The binder covers a patch of bacterial acylphosphatase formed by two helices and the loop that follows the second. Exposed hydrophobic side chains lie across this surface, with arginines and acidic residues around them.

The target sequence is: MPTVHYIIAGTVQGVGFRRFVMLNAQRLGLRGFVANLEDGTVECVAQGDMDTISELEMLLRQGPHHSDVTSITCTDVDNSRTYTQFRII

The starting binder, an antibody Fv, is: VH: QVQLLESGAELARPGASVKLSCKASGYNFGLYWMQWVRQRPGQGLEWIGAILPFFDLIRYSQKFKGKATLTADTSSSTASMQLSSLASEDSAVYYCARISFSKDYWGQGTSVTVSS VL: DIQMTQSPSSLSASLGGKVTITCKANQDIGKFLAWYQHKPGKGPRLLIYYSSRLASGISSRFSGSGSGRDYSFSISNLEPEDAATYYCLQLYSPVYTFGGGTKLEIK

Computed backbone of the complex, before any changes:
Amino acid sequence: MPTVHYIIAGTVQGVGFRRFVMLNAQRLGLRGFVANLEDGTVECVAQGDMDTISELEMLLRQGPHHSDVTSITCTDVDNSRTYTQFRII
Amino acid sequence: QVQLLESGAELARPGASVKLSCKASGYNFGLYWMQWVRQRPGQGLEWIGAILPFFDLIRYSQKFKGKATLTADTSSSTASMQLSSLASEDSAVYYCARISFSKDYWGQGTSVTVSS
Amino acid sequence: DIQMTQSPSSLSASLGGKVTITCKANQDIGKFLAWYQHKPGKGPRLLIYYSSRLASGISSRFSGSGSGRDYSFSISNLEPEDAATYYCLQLYSPVYTFGGGTKLEIK
């Protein structure tokens, strides 16, 4: 199952970004997680259909009120780990 | 069976305001961006702005800041656009649309005519 | 706002032929680029999304390619109903931008 790892930089913590990501990923039927990292970035792992993962990526750039995404680093993950839901951690 | 049904044609005088509406059905209205696009006679498509009701997010093209005001009413699943300080160059067909990456839904278009 | 430069602004082609239209962005847009067909009296129709993916129900005579700033759109085996105006749209930014359009006439 396709899995993509994102690191999102910018004004992305303390602005409701993780909730924005979680609700959109759940609506799209994606699995994985979103988390704040100590360096001020947000980590997002999305697992599911690649077309749907691409839709989530587009939404990551849009972000919620008061956010400002300055970069997204994307890596395909070749692993066998399976996620059963999408959650904030 | 997503449907977007726009309000009827508008005739306005210069300097007036009009409010166009777009009634959505067949999907969770608040969780998707609603877009507004216009086409003036003989001109190309212009993206005006978008609203995401659940998150209270609104985006405008720089050209339309101060011209267009977007609102939404989730209880009636209706998006609205107010156009202010109308001038002849605002005469156009205005579309609402849900532009959802791989699948789009478009209203039928609303004609606005500004004449003295 | 991201600027999209679409060319040509108009073109004429023969039935059964092939045409290519281009869009250039003033920055990298990461393949978040769609192509639309627009005919008078109808709403725009999505043909291609994510630079090269064919929308549901759209003929494989339509194709797209490109990455970074430079994108192309082609129609092969031209048919009379392909006469329309075609637009690119970038969806990379929260503020979307259409290209200027290409009016296609079929001779």

Every structure and binding effect here is computed rather than measured. Numbering runs sequentially along each chain, not by an antibody scheme. Binder residues are marked heavy-chain or light-chain, and unmarked residues belong to the target. Each step modifies the baseline, the best design so far.

Can I order Y to R at light-chain position 49 without worrying about losing binding? This framework tyrosine rests against D51 and hydrogen-bonds to it.

Prediction: No, binding likely drops sharply. The model cannot place the variant reliably. Although arginine could pair with aspartate, it may be a poor replacement for a rigid ring, especially with light-chain R53 already serving D51.

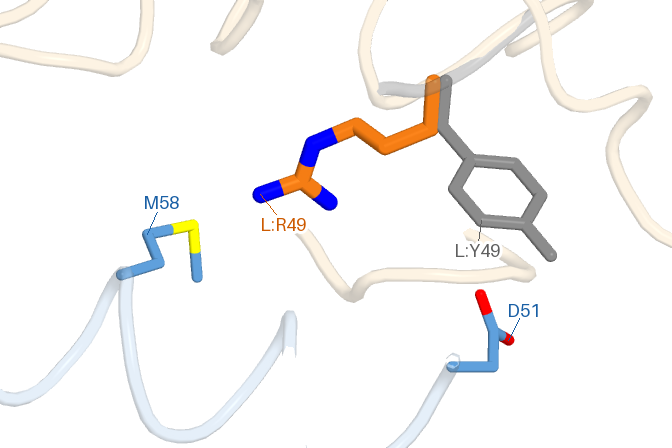
Light-chain Y49R overlaid on the baseline pose near D51 and M58, with the old side chain gray, the new one orange and target residues blue. In every panel, a dashed line is a polar contact in that particular model; a bond that most other predictions lack is treated as absent in the text.

Do L to I at heavy-chain position 57, F to M at light-chain 32 and Y to V at light-chain 92 weaken the interaction? The leucine touches P64 and H65, the phenylalanine E57 and M58, and the tyrosine R61.

Prediction: Yes, they weaken it greatly, and no dependable pose emerges. Removing two rings from the second helix is a plausible cause, but the three effects cannot be separated.

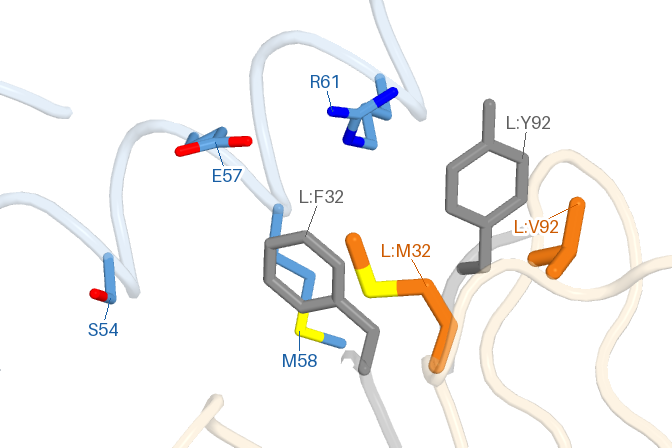
Light-chain F32M and Y92V beside S54, E57, M58 and R61.

Is binding damaged by R to L at heavy-chain position 59 with F to I at heavy-chain 101? The arginine hydrogen-bonds to the backbone of Q62, while the phenylalanine lies across D51, S54, E55 and M58.

Prediction: It is; binding suffers badly, and the docking becomes uncertain. Leucine's side chain cannot donate a hydrogen bond and isoleucine covers less surface than a ring, so either could be responsible.

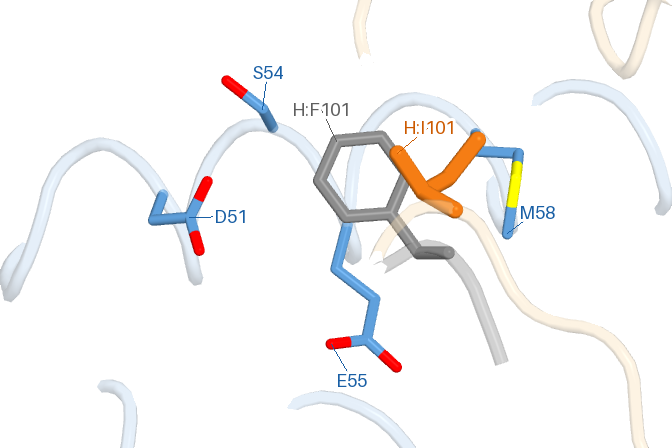
Heavy-chain F101I overlaid on the baseline pose near D51, S54, E55 and M58.

Will D to L at heavy-chain position 56, F to R at heavy-chain 101 and F to I at light-chain 32 strengthen or weaken binding? The aspartate only grazes H65, and the two phenylalanines share M58.

Prediction: They weaken it severely, leaving no trustworthy pose. Nearby acids might seem to invite arginine, but M58 loses two aromatic partners at once, which may matter more.

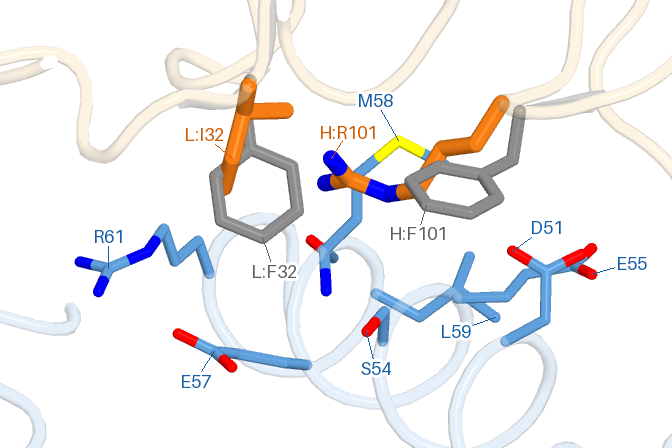
Heavy-chain F101R and light-chain F32I overlaid on the baseline pose around D51, E55, E57 and M58.

Does R to K at light-chain position 53 give stronger binding than the baseline? The arginine forms a salt bridge with D51.

Prediction: No; binding roughly matches the baseline. Lysine makes the same bridge, suggesting that positive charge matters more here than shape. The arginine stays.

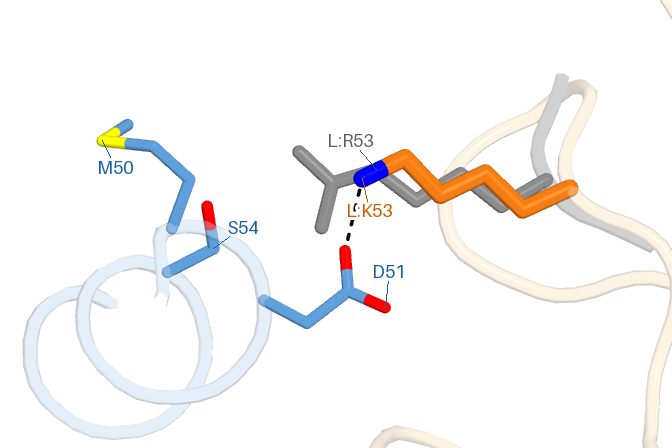
Light-chain R53K with M50, D51 and S54.

Would you expect S to I at heavy-chain position 100 to help the binder engage? This serine in CDR-H3 just brushes E55.

Prediction: No, it should hinder engagement considerably, and the model finds no convincing pose. So faint a contact does not explain the loss. Perhaps a branched, greasy side chain fits poorly beside E55 or disturbs the binder's loop.

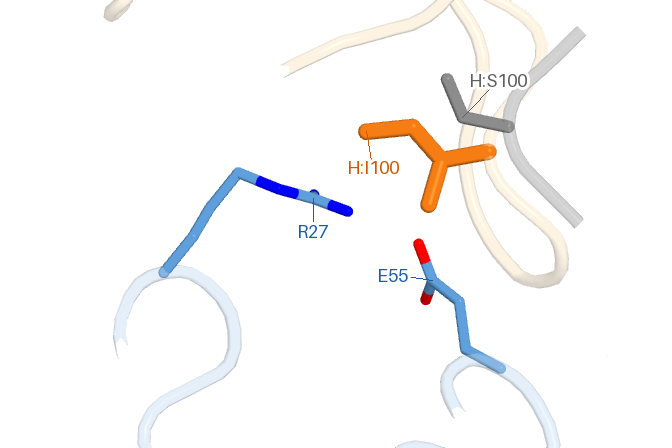
Heavy-chain S100I with R27 and E55.

Can I safely order R to H at heavy-chain position 59? This time the arginine that reaches the Q62 backbone changes alone.

Prediction: No, binding likely drops. Histidine keeps no consistent contact with the target, probably because it is too short to reach the loop's backbone.

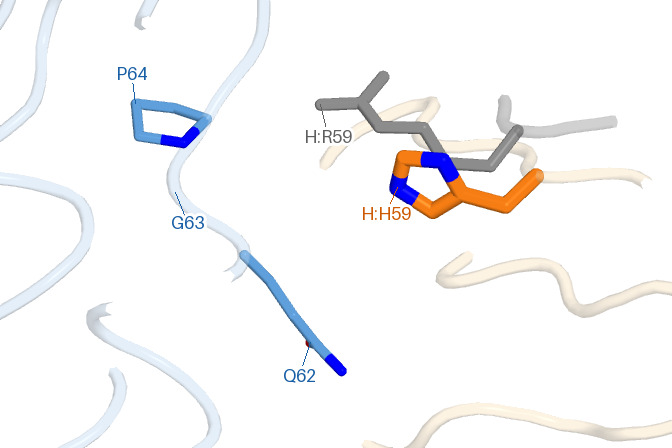
Heavy-chain R59H beside Q62, G63 and P64.

Do P to R at light-chain position 94 and Y to K at light-chain 96 weaken the interaction? The proline leans on Q62, and the tyrosine hydrogen-bonds to it.

Prediction: Yes, by a wide margin, with no settled pose. Two flexible, positive side chains replace rigid ones near R61, so repulsion and a looser CDR-L3 are both possible causes.

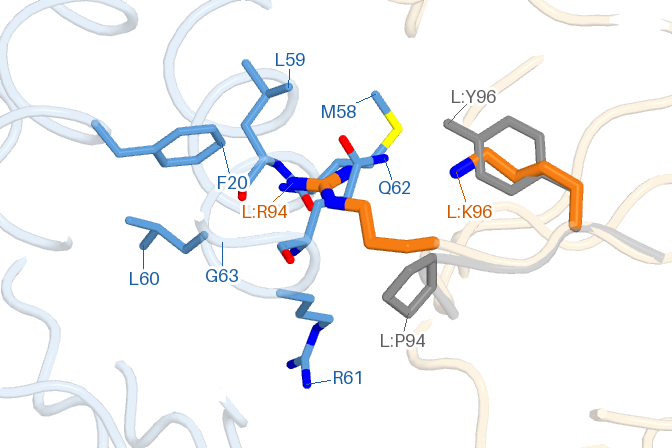
Light-chain P94R and Y96K overlaid on the baseline pose near F20 and the stretch from M58 to G63.

Is binding damaged by Y to R at heavy-chain position 32, R to Y at light-chain 53 and Y to F at light-chain 92? The original residues meet R27, D51 and R61, respectively.

Prediction: It is; binding suffers heavily, and the binder's placement is unresolved. The combination brings a positive charge toward R27, removes the salt bridge to D51 and drops a hydroxyl near R61. Any of these could contribute.

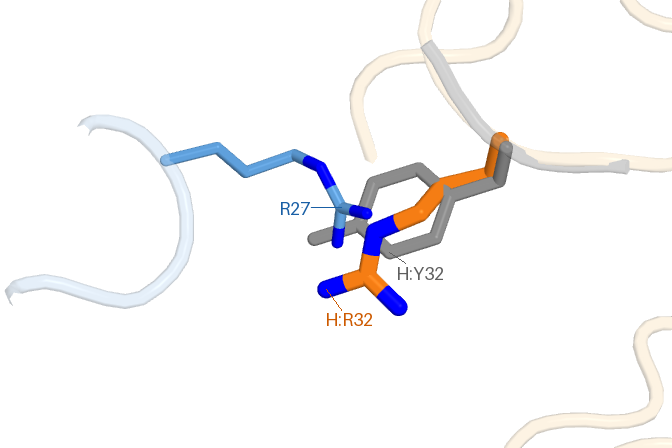
Heavy-chain Y32R overlaid on the baseline pose beside R27.

Will three heavy-chain substitutions, L to I at position 31, L to F at 52 and S to E at 100, strengthen or weaken binding? The first leucine sits against R27, the second scarcely reaches F20, and the serine skims E55.

Prediction: They strengthen it, and all three enter the baseline. Heavy-chain I31 contacts L23 and R27, and its backbone hydrogen-bonds to R27. Heavy-chain F52 settles against F20 and L23, and heavy-chain L57 now reaches F20 too. Fuller coverage of this hydrophobic patch may outweigh placing heavy-chain E100 near the like-charged E55, though no substitution is tested alone.

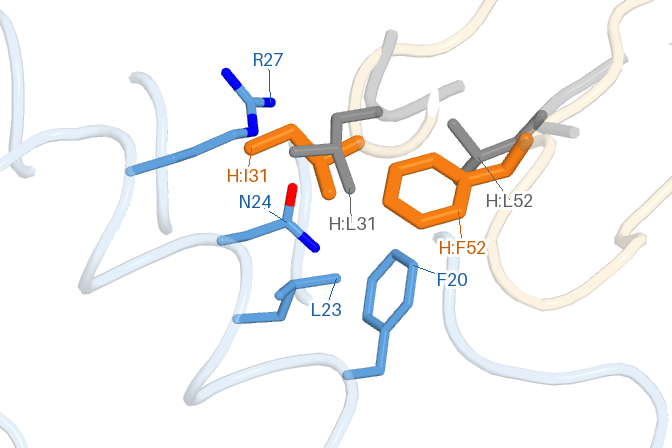
Heavy-chain L31I and L52F with F20, L23, N24 and R27.

Do Y to M at heavy-chain position 32, F to L at heavy-chain 52 and Y to I at light-chain 49 give stronger binding than the new baseline? These rings rest on R27, the F20 and L23 patch, and D51, respectively.

Prediction: No, binding weakens drastically, and no credible pose remains. Three flat contact surfaces disappear along with a hydrogen bond to D51, and the losses probably add up.

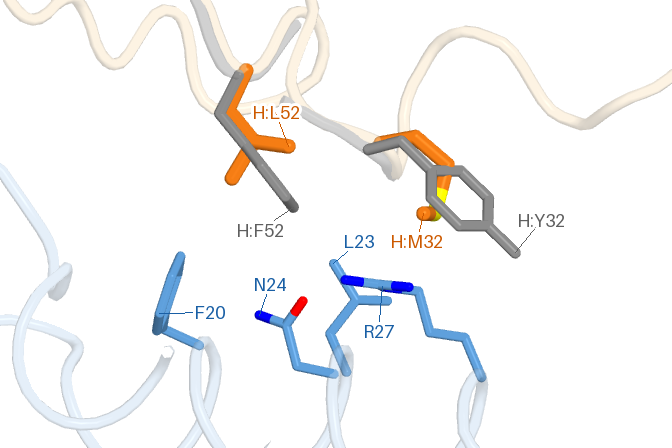
Heavy-chain F52L and Y32M overlaid on the baseline pose near F20, L23, N24 and R27.

Would you expect L to N at heavy-chain position 57 and R to D at heavy-chain 59 to help? The leucine contacts F20, P64 and H65, and the arginine now hydrogen-bonds to the G63 backbone.

Prediction: No, they should hinder engagement greatly. Heavy-chain N57 still touches P64 and H65 and gains hydrogen bonds to the G63 and H65 backbone, but it leaves F20. Heavy-chain D59 makes no lasting contact. The new polar bonds apparently cannot repay the lost hydrophobic contact and arginine.

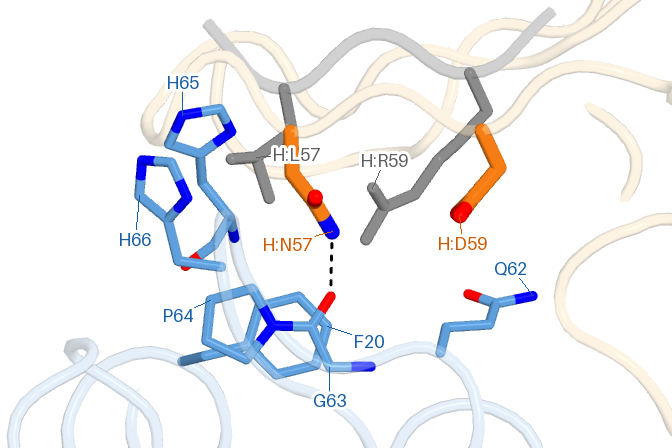
Heavy-chain L57N and R59D beside F20 and the loop from Q62 to H66.

Can I order L to I at heavy-chain position 57 alone without losing binding? The leucine spans F20, P64 and H65.

Prediction: Yes, binding should improve, and the isoleucine is carried forward. It keeps F20 and P64 but lets go of H65, so the contacts alone do not explain the gain; its shape may simply fit better. This substitution also appeared in the second step, on a different baseline, which hints that the light-chain changes caused that loss.

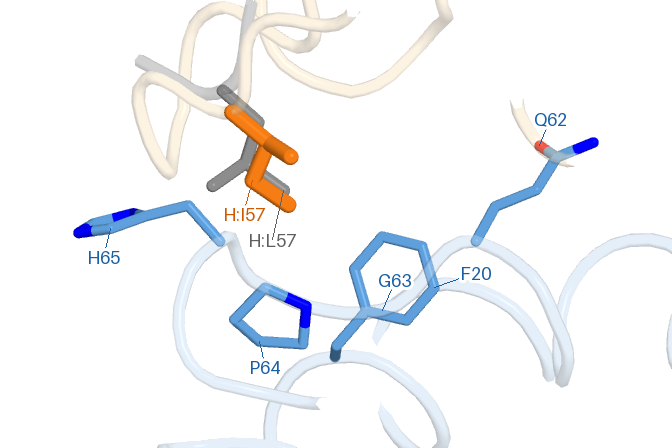
Heavy-chain L57I with F20, Q62, G63, P64 and H65.

Do E to D at heavy-chain position 100 and Y to W at light-chain 96 weaken the interaction? The glutamate sits close to E55, and the tyrosine hydrogen-bonds to Q62.

Prediction: No, the interaction tightens, and both join the baseline. The shorter heavy-chain D100 makes only marginal contact with E55, which probably eases repulsion. Light-chain W96 gives up the hydrogen bond and hardly touches Q62, so whether it helps or is merely tolerated is unclear.

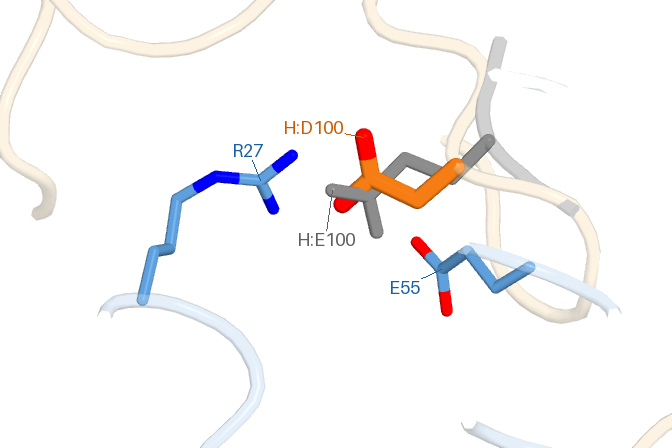
Heavy-chain E100D with R27 and E55.

Is binding damaged by D to T at heavy-chain position 100 with F to Y at heavy-chain 101? The aspartate lies at the fringe of E55, and the phenylalanine covers S54, E55 and M58.

Prediction: It is; binding suffers greatly. Both new residues keep the same partners, so the contacts offer no explanation. The added hydroxyl may be awkward to bury, or threonine, branched like the isoleucine tried there earlier, may strain the loop.

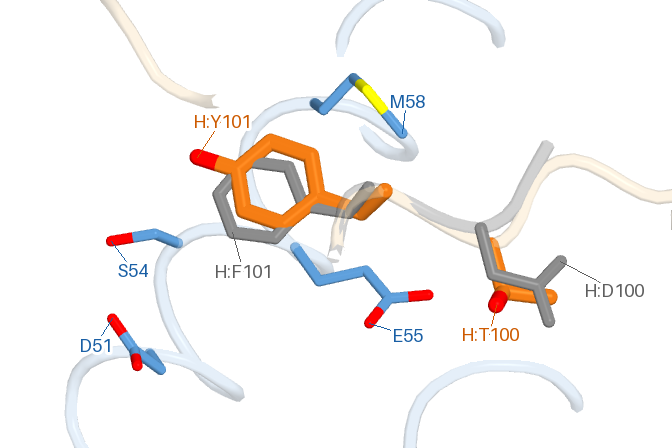
Heavy-chain D100T and F101Y with D51, S54, E55 and M58.

Will I to L at heavy-chain position 57, S to Y at heavy-chain 102 and W to N at light-chain 96 strengthen or weaken binding? The isoleucine contacts F20 and P64, while the serine and tryptophan only graze D51 and Q62, respectively.

Prediction: They weaken it substantially. Heavy-chain L57 regains H65, heavy-chain Y102 meets D51 and T52, and heavy-chain F54 picks up R19. However, light-chain N96 has no stable contact, heavy-chain W33 stops pressing against F20 and Q62, and heavy-chain R59 loses its bond to the P64 backbone. The binder seems to shift, trading central contacts for peripheral ones.

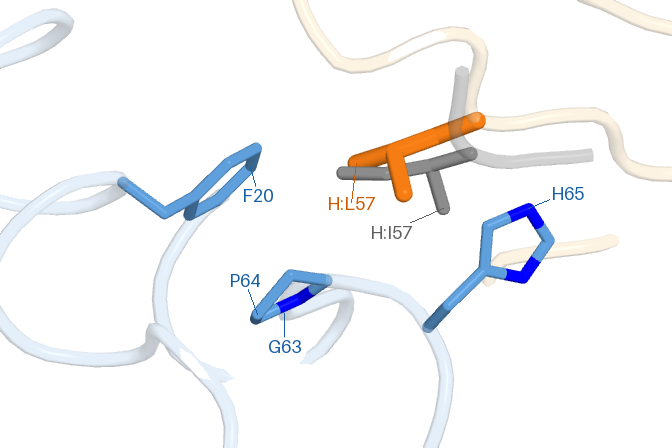
Heavy-chain I57L with F20, G63, P64 and H65.

The best design comes from step 14 and carries heavy-chain L31I, L52F, L57I and S100D with light-chain Y96W. It is predicted to bind far better than the start, with a confidently modelled interface.

Its sequence is: VH: QVQLLESGAELARPGASVKLSCKASGYNFGIYWMQWVRQRPGQGLEWIGAIFPFFDIIRYSQKFKGKATLTADTSSSTASMQLSSLASEDSAVYYCARIDFSKDYWGQGTSVTVSS VL: DIQMTQSPSSLSASLGGKVTITCKANQDIGKFLAWYQHKPGKGPRLLIYYSSRLASGISSRFSGSGSGRDYSFSISNLEPEDAATYYCLQLYSPVWTFGGGTKLEIK

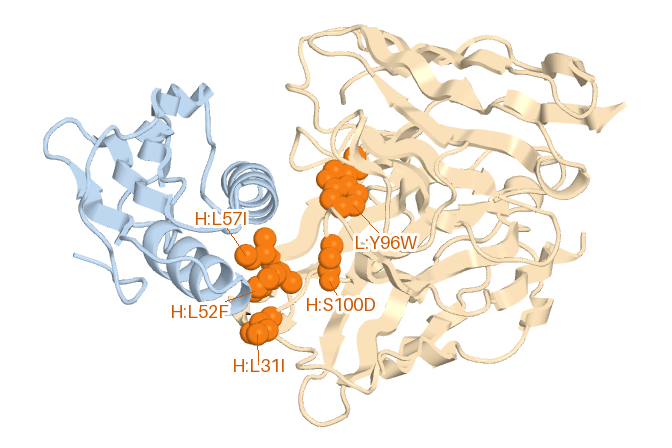
The final complex, with the target pale blue, the binder pale orange and side chains that differ from the start as orange spheres.

For this target, the predictions favor hydrophobic and aromatic coverage of both helices. On the first, heavy-chain I31, W33, F52, F54, F55 and I57 surround F20 and L23, while heavy-chain Y32 lies against R27. On the second, heavy-chain F101 and light-chain F32 and L91 enclose M58, with light-chain Y50 at S54 and Y92 at R61.

Around that core, they favor a few polar anchors. D51 suits a tyrosine at light-chain 49 and a positive charge, arginine or lysine, at light-chain 53. The loop suits heavy-chain W33 bonding to Q62 and a long arginine at heavy-chain 59 reaching the backbone of G63 and P64. The best design also has a short, polar aspartate at heavy-chain 100 and a large ring at light-chain 96.

The predictions argue against replacing interface rings with aliphatic or charged side chains, shortening heavy-chain R59, or putting isoleucine at heavy-chain 100. They also discourage adding positive charge near R27 or R61 and trading F20 contact for hydrogen bonds, though those lessons rest on combined substitutions.